A phenylalanine on a helix, with two isoleucines on nearby strands, marks this site on a bacterial polymerase beta nucleotidyltransferase domain-containing protein. The binder is an antibody Fv.

Target sequence: MPFGLSETTVRTIHTIFQQHPAIDQVIIYGSRAKGNYKQGSDIDLTLIGDALTHDDLLQIMHEINESSIPYLVDLSIFHDISDPAVREHIQRRGCVFYQKIT

Starting design: VH: EVTLKESGPALVKPTQTLTLTCTFSGFSRSPSSVQIGWIRQPPGKALEWLANILSPDFKTYNPSLKNRLTISKDTSKNQVVLTMTNMDPVDTATYYCARITQRGFDVWGQGTMVTVSS VL: DIQMTQSPSSLSASVGDRVTITCLASEDISYALAWYQQKPGKAPKLLIYAASSLESGVPSRFSGSGSGTDYTLTISSLQPEDFATYYCQQLISVEFTFGGGTKVEIK

Folding the sequences together gives this model.
């Protein structure tokens, strides 16, 4: 199972993302992308999409928090990340968690 | 119909910088959302992925090319530009741009042959 | 990065043969795999996406299968137009690496 996540967890999160057409991709990073996660490790995700807004982020976070997944999800919009080291880390070590279905 | 076309020099001298342009047209969606990758193929050899641009701010590169690559997007011109520094005869190849979707590289340009020679 | 090992590197086959090409990923790629066909002098063409889904216009004699690290492209009855080089590609990491290719030649 990629990133140490069950198919059910991945499907639950993907179903939420599918309802937001401004998302082009979602990149997973951190320990789950590197493979050094622990069972309860956070899911670190960043959203790619030029049309994404802060309202989109809040709505997606709300939908994830209302879901039954047993993980803390750290969610951001990539173009809003200001720390250059974090941006460079994601672009070097990230993995594709979700791609928009067209 | 979605189309992509590569343009750039056919001949480059060793140590020079190569600049290639991918021009895209025929998209029914916003040009700013178009995602492009670059791939090369030396004569008679395998495809080698070079770089992707998923947004103006999100770019990924083949790590074996040691920061020789820079990719950028000009949405006002419907263009993606690839720059490759310090060209060497081993970089002689056909260079392709291709559109990225959830399916992979679903639309390809025809390719442009770049020869690196004195 | 994720390495893609494709085998065989070449094969010879006759029209009507069943052809199987394998692609091994160095890590679990969770069906994020595409197959491409390339004829001499032409750009590659997407055949299969998401490991098993046929791209529009691709004949049903092409099929993809596999999971985890092990993936297979099958041509059930080889046709004259299928003599080409085939590539797999992983799309799970942000680095979209290709396999080394399999050249399918007429016997």
């Amino acid at each position: 199972m990629p990133f140490g996540l069950s198919e059910t967890t991945v499907r639950t999160i993907h179903t939420i993302f599918q309802q937001h057409p401004a998302i082009d991709q979602v990149i997973i990073y951190g320990s789950r992308a590197k493979g050094n996660y622990k069972q309860g490790s956070d899911i670190d995700l960043t959203l790619i999409g030029d049309a994404l807004t802060h309202d989109d982020l809040l709505q997606i976070m709300h939908e994830i928090n209302e879901s039954s997944i047993p993980y803390l999800v750290d969610l951001s919009i990539f173009h809003d990340i200001s720390d250059p080291a974090v941006r460079e880390h994601i672009q070097r070590r990230g993995c594709v968690f979700y791609q928009k279905i067209t | 119909e979605v189309t992509l076309k590569e343009s750039g020099p056919a001949l480059v001298k060793p140590t020079q910088t190569l600049t290639l342009t991918c021009t895209f047209s025929g998209f029914s969606r916003s040009p700013s959302s178009v995602q492009i990758g670059w791939i090369r193929q030396p004569p008679g050899k395998a495809l080698e992925w070079l770089a992707n641009i998923l947004s103006p701010d999100f770019k990924t590169y083949n790590p074996s090319l040691k920061n020789r690559l820079t990719i950028s997007k000009d949405t006002s011109k419907n263009q993606v530009v690839l720059t490759m520094t310090n060209m060497d005869p081993v970089d002689t190849a056909t260079y392709y741009c291709a559109r990225i979707t959830q399916r992979g590289f679903d639309v390809w340009g025809q390719g442009t042959m770049v020869t690196v020679s004195s | 990065d994720i390495q893609m090992t494709q085998s065989p590197s070449s094969l010879s086959a006759s029209v009507g043969d069943r052809v199987t090409i394998t692609c091994l990923a160095s890590e679990d790629i969770s069906y994020a795999l595409a197959w491409y066909q390339q004829k001499p002098g032409k750009a590659p063409k997407l055949l299969i996406y998401a490991a098993s889904s046929l791209e529009s216009g691709v004949p049903s004699r092409f099929s993809g299968s596999g999971s985890g690290t092990d993936y297979t492209l099958t041509i059930s009855s080889l046709q004259p137009e299928d003599f080409a080089t085939y590539y797999c590609q992983q799309l799970i990491s942000v680095e979209f690496t290709f396999g080394g290719g399999t050249k399918v030649e007429i016997k």

All structures and changes in binding here are computed, and none is confirmed by experiment. Binder residues carry H: or L: for the heavy or light chain, numbered sequentially along each, while target residues have no prefix. Each design is made from and compared with the working design, the best so far.

Problem: Is H:S55R together with L:S30T a gain or a loss for binding?

Solution: A large predicted loss. Beforehand, H:Ser55 in CDR-H2 grazes Ile48 and Asp50, and L:Ser30 in CDR-L1 rests against Pro2. The variant cannot be placed reliably on the target, so its contacts are unknown, and this design alone cannot assign blame. The starting design stays.

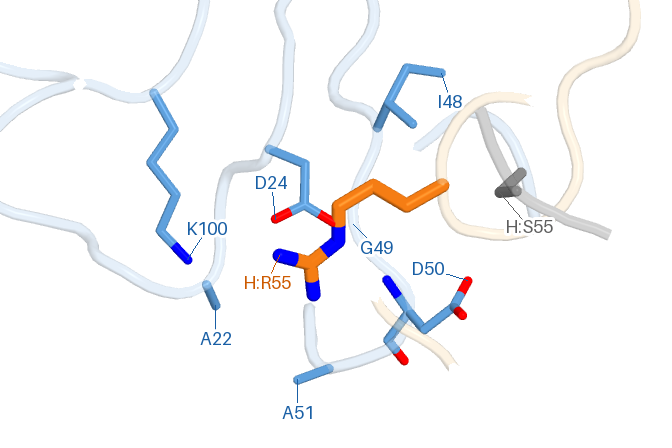
H:S55R near target Asp24, Ile48 and Asp50, with the old side chain gray, the new one orange and target residues blue. These views use one predicted model apiece and draw its polar contacts as dashes; the text follows the consensus of the predictions, so the two can differ.

Problem: After H:F58V, does the antibody bind more or less tightly?

Solution: Far less tightly, the prediction says. H:Phe58 in CDR-H2 nestles among Ile27, Ile48, Phe78, Ile90 and Gln91, a largely hydrophobic patch. With valine, no trustworthy binding arrangement emerges. Valine is also hydrophobic but probably too small to cover the surface the ring spans. Phenylalanine stays.

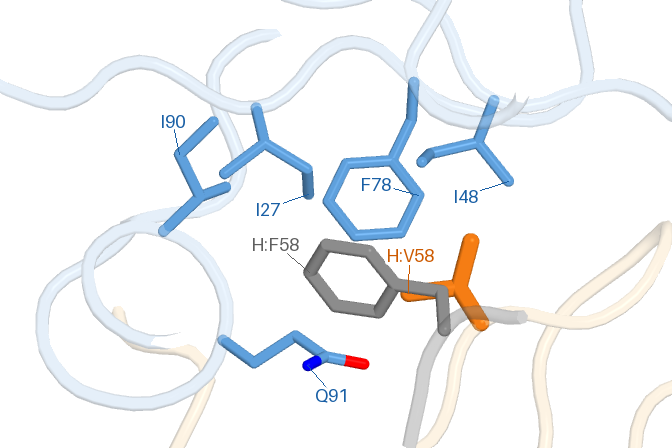
H:F58V among target Ile27, Ile48, Phe78, Ile90 and Gln91.

Problem: Is it correct to say that H:Q35S outperforms the working design?

Solution: No, it is predicted to underperform badly and is dropped. H:Gln35 in CDR-H1 hydrogen-bonds to Gln25, whereas the serine variant has no dependable modelled position. Serine is polar too, but may lack the reach needed here.

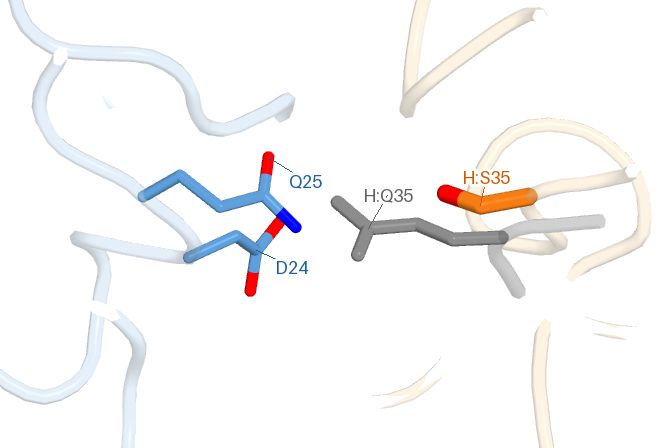
H:Q35S beside target Asp24 and Gln25.

Problem: Does combining L:Y31N and L:I92L improve binding?

Solution: Yes, predicted binding improves, and both enter the working design. Neither tyrosine nor asparagine at L:31 in CDR-L1 touches the target consistently. In CDR-L3, L:Leu92 keeps the main-chain hydrogen bond with Val96 but gives up isoleucine's packing against Phe3. These contacts do not explain the gain, and neither substitution can be credited alone.

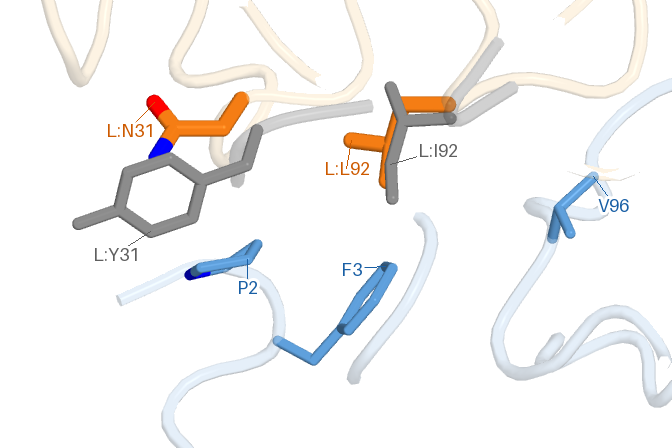
L:Y31N and L:I92L with target Pro2, Phe3 and Val96.

Problem: Could H:P56K strengthen binding?

Solution: No, binding is expected to stay level. H:Pro56 in CDR-H2 lies against Asp50, which lysine only brushes, forming no salt bridge despite the opposite charges. Meanwhile H:Gln35 switches its hydrogen bond from Gln25 to Gln99. Proline is retained.

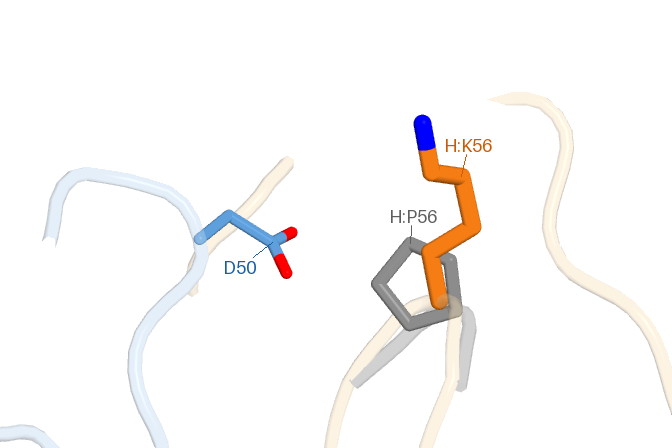
H:P56K beside target Asp50.

Problem: Would you call H:R29L a gain or a loss for binding?

Solution: A predicted gain, and it is carried forward. H:Arg29 in CDR-H1 holds a positive charge near the likewise positive Lys100, while neutral leucine settles against Thr102. Relief of that repulsion plausibly helps. New packing also appears in CDR-L3, with L:Val94 against Gln91 and L:Glu95 against Arg92, so part of the benefit may be indirect.

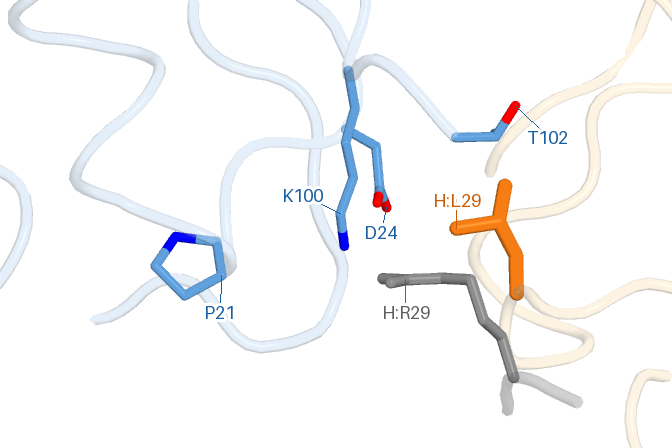
H:R29L near target Asp24, Lys100 and Thr102.

Problem: After H:P56K in this new background, is binding tighter or weaker?

Solution: Apparently neither; computed binding looks unchanged. Proline now only skims Asp50, and the lysine variant reaches it through a hydrogen bond involving the backbone. H:Gln102 also gains contact with Ile101. Added contacts need not bring a net benefit, and proline again stays.

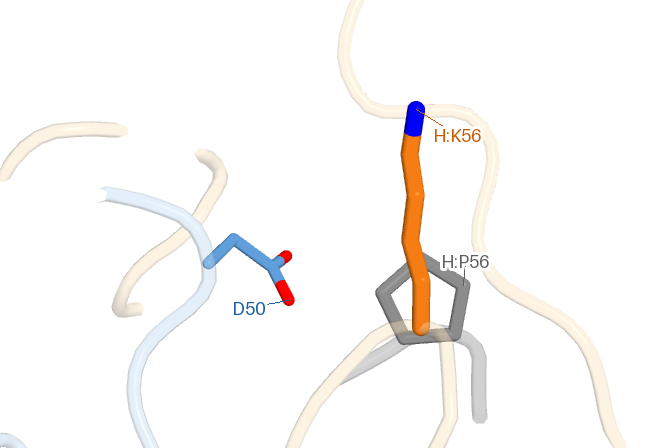
H:P56K with target Asp50.

Problem: Is it fair to say that H:F105L outperforms the working design?

Solution: Yes, it is predicted to bind better, and it is adopted. Neither phenylalanine nor leucine at this CDR-H3 position makes lasting contact with the target, but nearby H:Gln102 gains packing against Ile101. The smaller residue may let the loop settle differently. That same contact brings no gain with H:P56K, however, so it is an incomplete explanation.

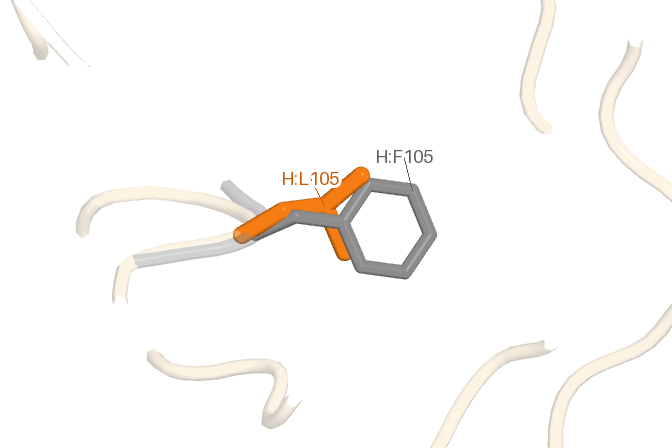
H:F105L, with no target residue close enough to be drawn.

Problem: Does pairing H:S33R with H:F58I improve binding?

Solution: No, predicted binding is much worse, and neither is kept. H:Ser33 in CDR-H1 hydrogen-bonds to Asp24, and H:Phe58 presses against Ile27, Ile48, Phe78 and Gln91. The variant yields no convincing complex. Losing the ring is a reasonable suspect given the valine result, but the arginine may contribute too.

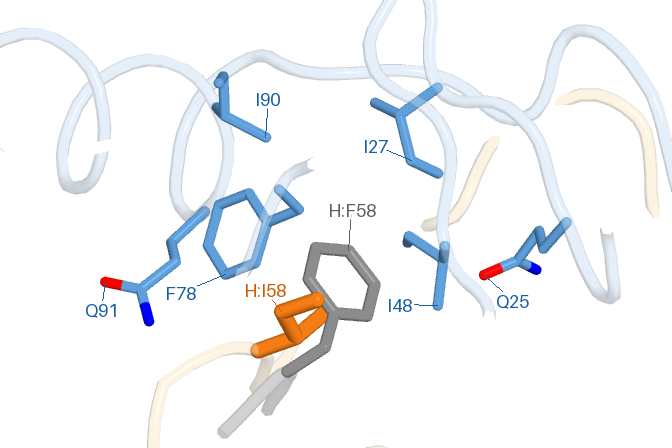
H:F58I among target Ile27, Ile48, Phe78 and Gln91.

Problem: Could H:D57S boost affinity for the target?

Solution: No, modelled affinity holds about level. H:Asp57 in CDR-H2 leans on Phe78 and forms a salt bridge with Arg87. Serine makes only glancing contact with those residues, His79 and Gln91. The salt bridge may do little more than repay the cost of stripping water from its charges. Aspartate remains.

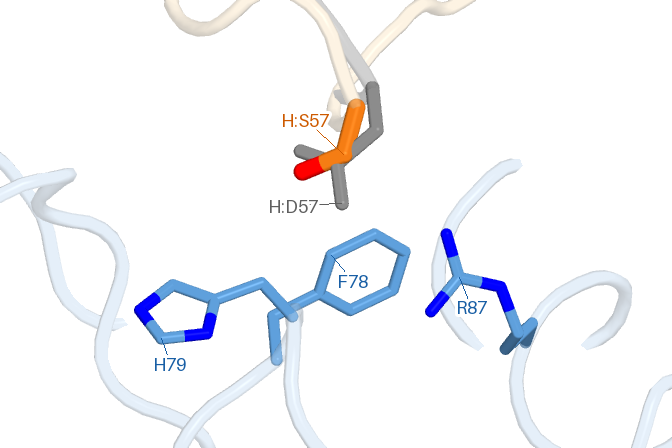
H:D57S near target Phe78, His79 and Arg87.

Problem: Is L:S30T on its own a gain or a loss?

Solution: Seemingly neither; the prediction is a wash, and serine stays. Threonine's extra methyl group turns a faint touch on Pro2 into proper packing, without evident benefit. This points toward H:S55R as the cause of the earlier paired loss, although the working design has changed since.

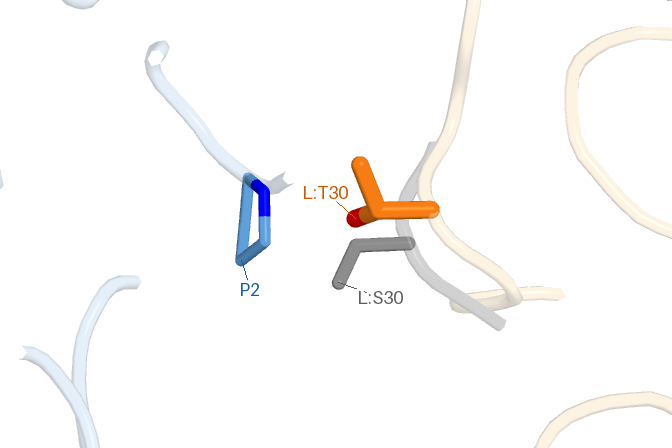
L:S30T beside target Pro2.

Problem: After L:V94P, does the antibody hold the target more or less firmly?

Solution: Much less firmly, by prediction, so valine stays. L:Val94 in CDR-L3 fits against Ile27, Gln91, Arg92 and Gly94, and its backbone hydrogen-bonds to that of Gly94. The proline variant finds no reliable placement. Proline lacks an amide hydrogen and restricts the main chain, so it probably disrupts this pairing or the loop shape behind it.

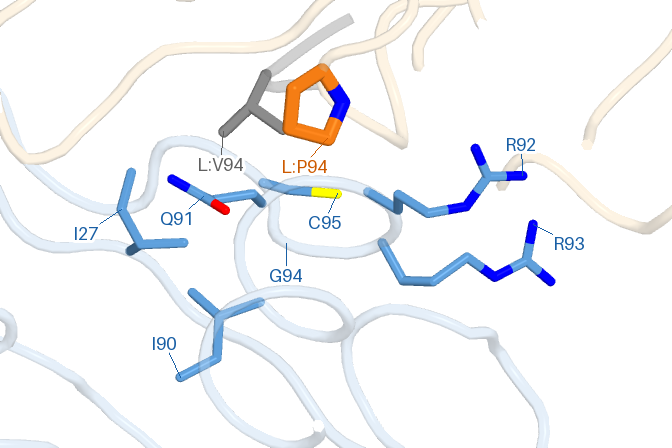
L:V94P near target Ile27, Gln91, Arg92 and Gly94.

Problem: Is it correct that L:E95W outperforms the working design?

Solution: No, it is computed to underperform and is set aside. L:Glu95 lies along Arg92 and forms a salt bridge with it, while tryptophan scarcely reaches it. H:Thr60 also loses its packing against Gln91. A like-charge approach between framework H:Lys66 and Arg92 disappears, but that relief apparently cannot offset the losses.

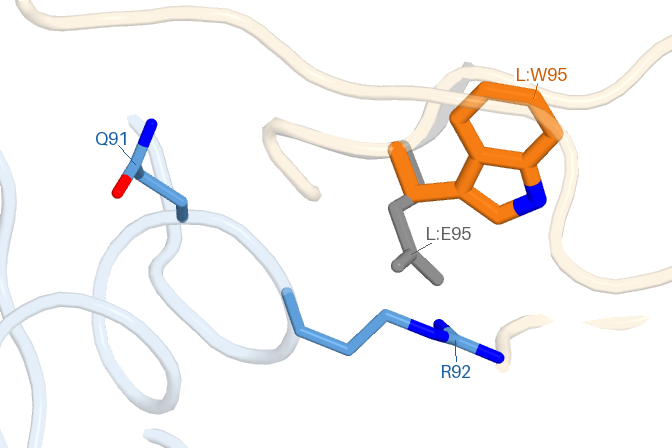
L:E95W beside target Gln91 and Arg92.

Problem: Does H:F58N improve binding to the target?

Solution: No, it makes predicted binding far worse and is discarded. The ring's contacts with Ile27, Ile48, Phe78 and Gln91 give way to a complex too uncertain to interpret. Small, polar asparagine seems ill suited to this oily patch. With the valine and isoleucine designs, this suggests a need for a large aromatic surface.

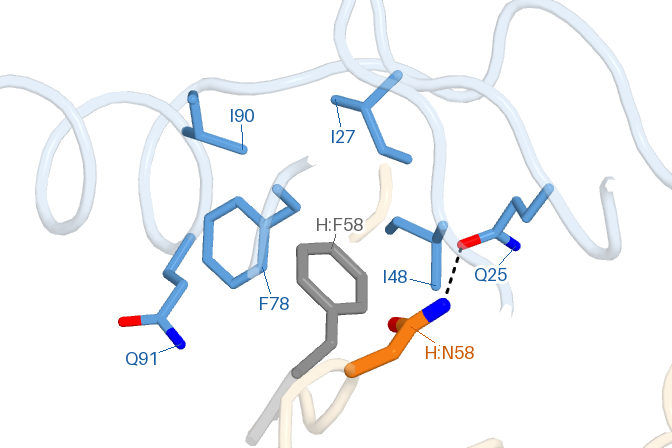
H:F58N among target Ile27, Ile48, Phe78 and Gln91.

Problem: Could L:E95P strengthen the binder's grip?

Solution: No, it is expected to weaken it greatly, and glutamate stays. Proline loses the packing and salt bridge with Arg92 and keeps no stable target contact. Neighbouring L:Val94 also loses Ile27, Gln91 and its backbone hydrogen bond with Gly94. Distortion of the loop would explain why proline costs more than tryptophan.

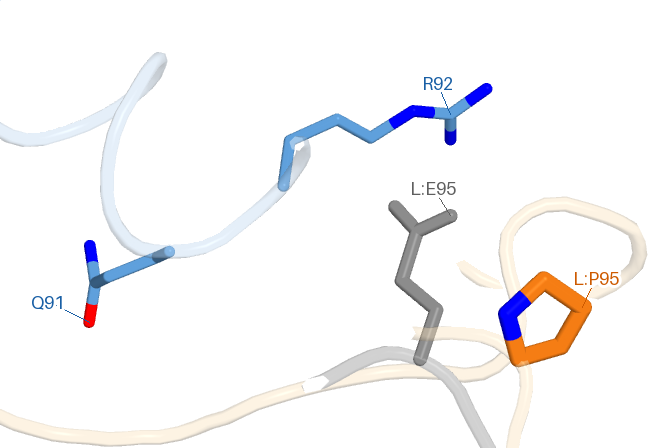
L:E95P beside target Gln91 and Arg92.

Problem: In the present working design, is H:Q35S a gain or a loss?

Solution: Again a large predicted loss, so glutamine remains. It now only brushes Gln25 and Gln99, and serine still brushes Gln25, but contacts shift elsewhere. H:Ser33 loses its hydrogen bond to Asp24, H:Leu54 leaves Ile48, and H:Asp57 leaves Phe78. In exchange, H:Ser55 bonds to Asp24 and H:Pro56 meets Gly49 and Asp50. Glutamine may help position the heavy-chain loops on the target.

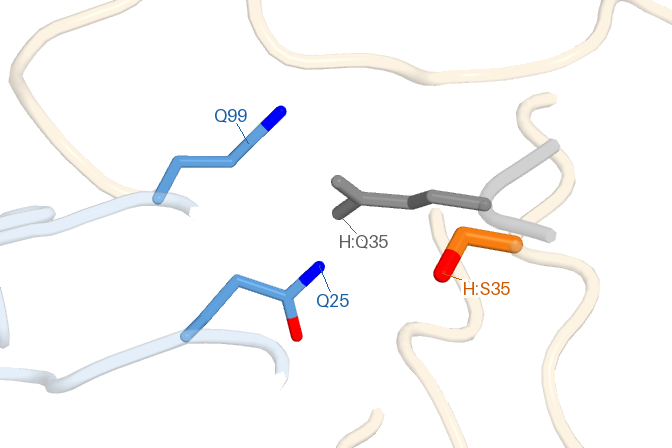
H:Q35S near target Gln25 and Gln99.

Problem: After L:D28W, is binding stronger or weaker?

Solution: Apparently neither; modelled binding is about the same. L:Asp28 in CDR-L1 has no persistent target contact at this stage, whereas tryptophan rests on Pro2. As with L:S30T, extra packing near the target's N-terminus seems to count for little. Aspartate is kept.

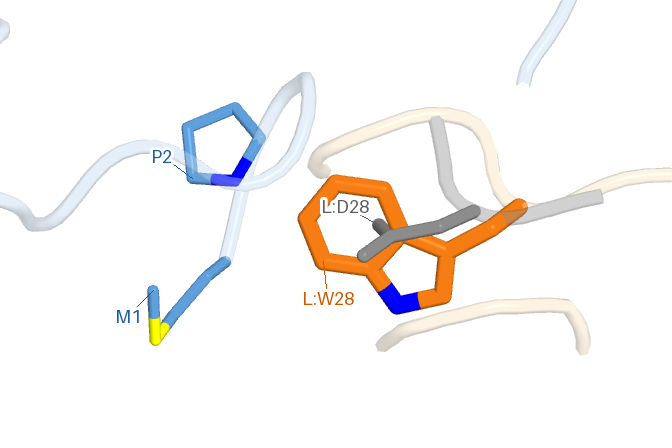
L:D28W beside target Met1 and Pro2.

Problem: Is it true that H:S33R with H:L54Y outperforms the working design?

Solution: No, the pair is predicted to underperform and is not adopted. Arginine replaces serine's hydrogen bond to Asp24 with packing and a salt bridge, and bonds to the Pro21 backbone, but brings positive charge near Lys100. In CDR-H2, tyrosine keeps leucine's contact with Gln25 and loses Ile48. The salt bridge from L:Glu95 to Arg92 also goes. Repulsion and lost contacts may outweigh the additions, though the two substitutions cannot be separated.

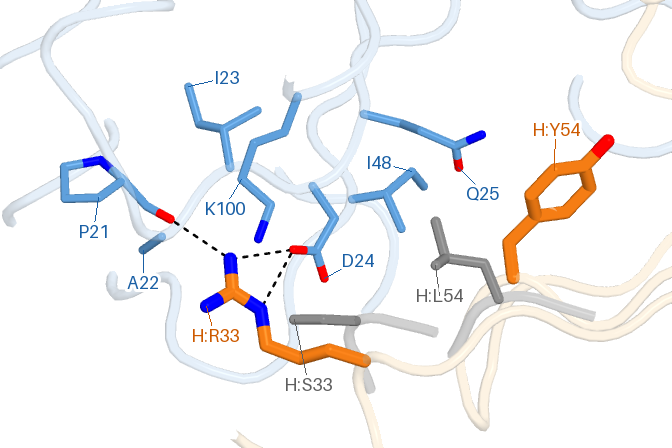
H:S33R and H:L54Y near target Pro21, Asp24, Gln25, Ile48 and Lys100.

The best design overall carries H:R29L, H:F105L, L:Y31N and L:I92L. It is predicted to bind far better than the start, with a confidently modelled interface.

Final design: VH: EVTLKESGPALVKPTQTLTLTCTFSGFSLSPSSVQIGWIRQPPGKALEWLANILSPDFKTYNPSLKNRLTISKDTSKNQVVLTMTNMDPVDTATYYCARITQRGLDVWGQGTMVTVSS VL: DIQMTQSPSSLSASVGDRVTITCLASEDISNALAWYQQKPGKAPKLLIYAASSLESGVPSRFSGSGSGTDYTLTISSLQPEDFATYYCQQLLSVEFTFGGGTKVEIK

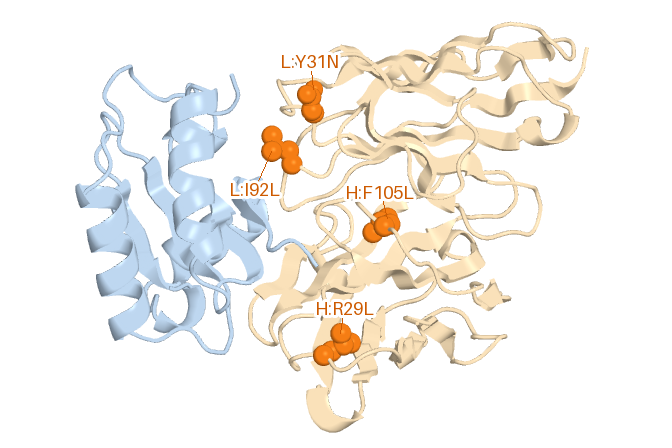
The whole final complex, with the target pale blue, the binder pale orange and side chains that differ from the start as orange spheres.

The predictions favor an interface carried by CDR-H2 and CDR-L3. They call for an aromatic ring at H:58 against Ile27, Ile48 and Phe78, and for backbone pairing from L:92 and L:94 to Val96 and Gly94. Hydrophobic valine suits L:94, and acidic glutamate at L:95 suits Arg92. Glutamine at H:35 appears to support the arrangement despite little direct contact.

They also favor neutral leucine over arginine at H:29, leucine over phenylalanine at H:105, and L:Asn31 with L:Leu92, tested only as a pair. They argue against shrinking H:58 or H:35, placing proline at L:94 or L:95, and probably bringing positive charge near Lys100. Extra contact with Pro2 or Asp50 brings no predicted reward, and the salt bridge to Arg87 appears dispensable.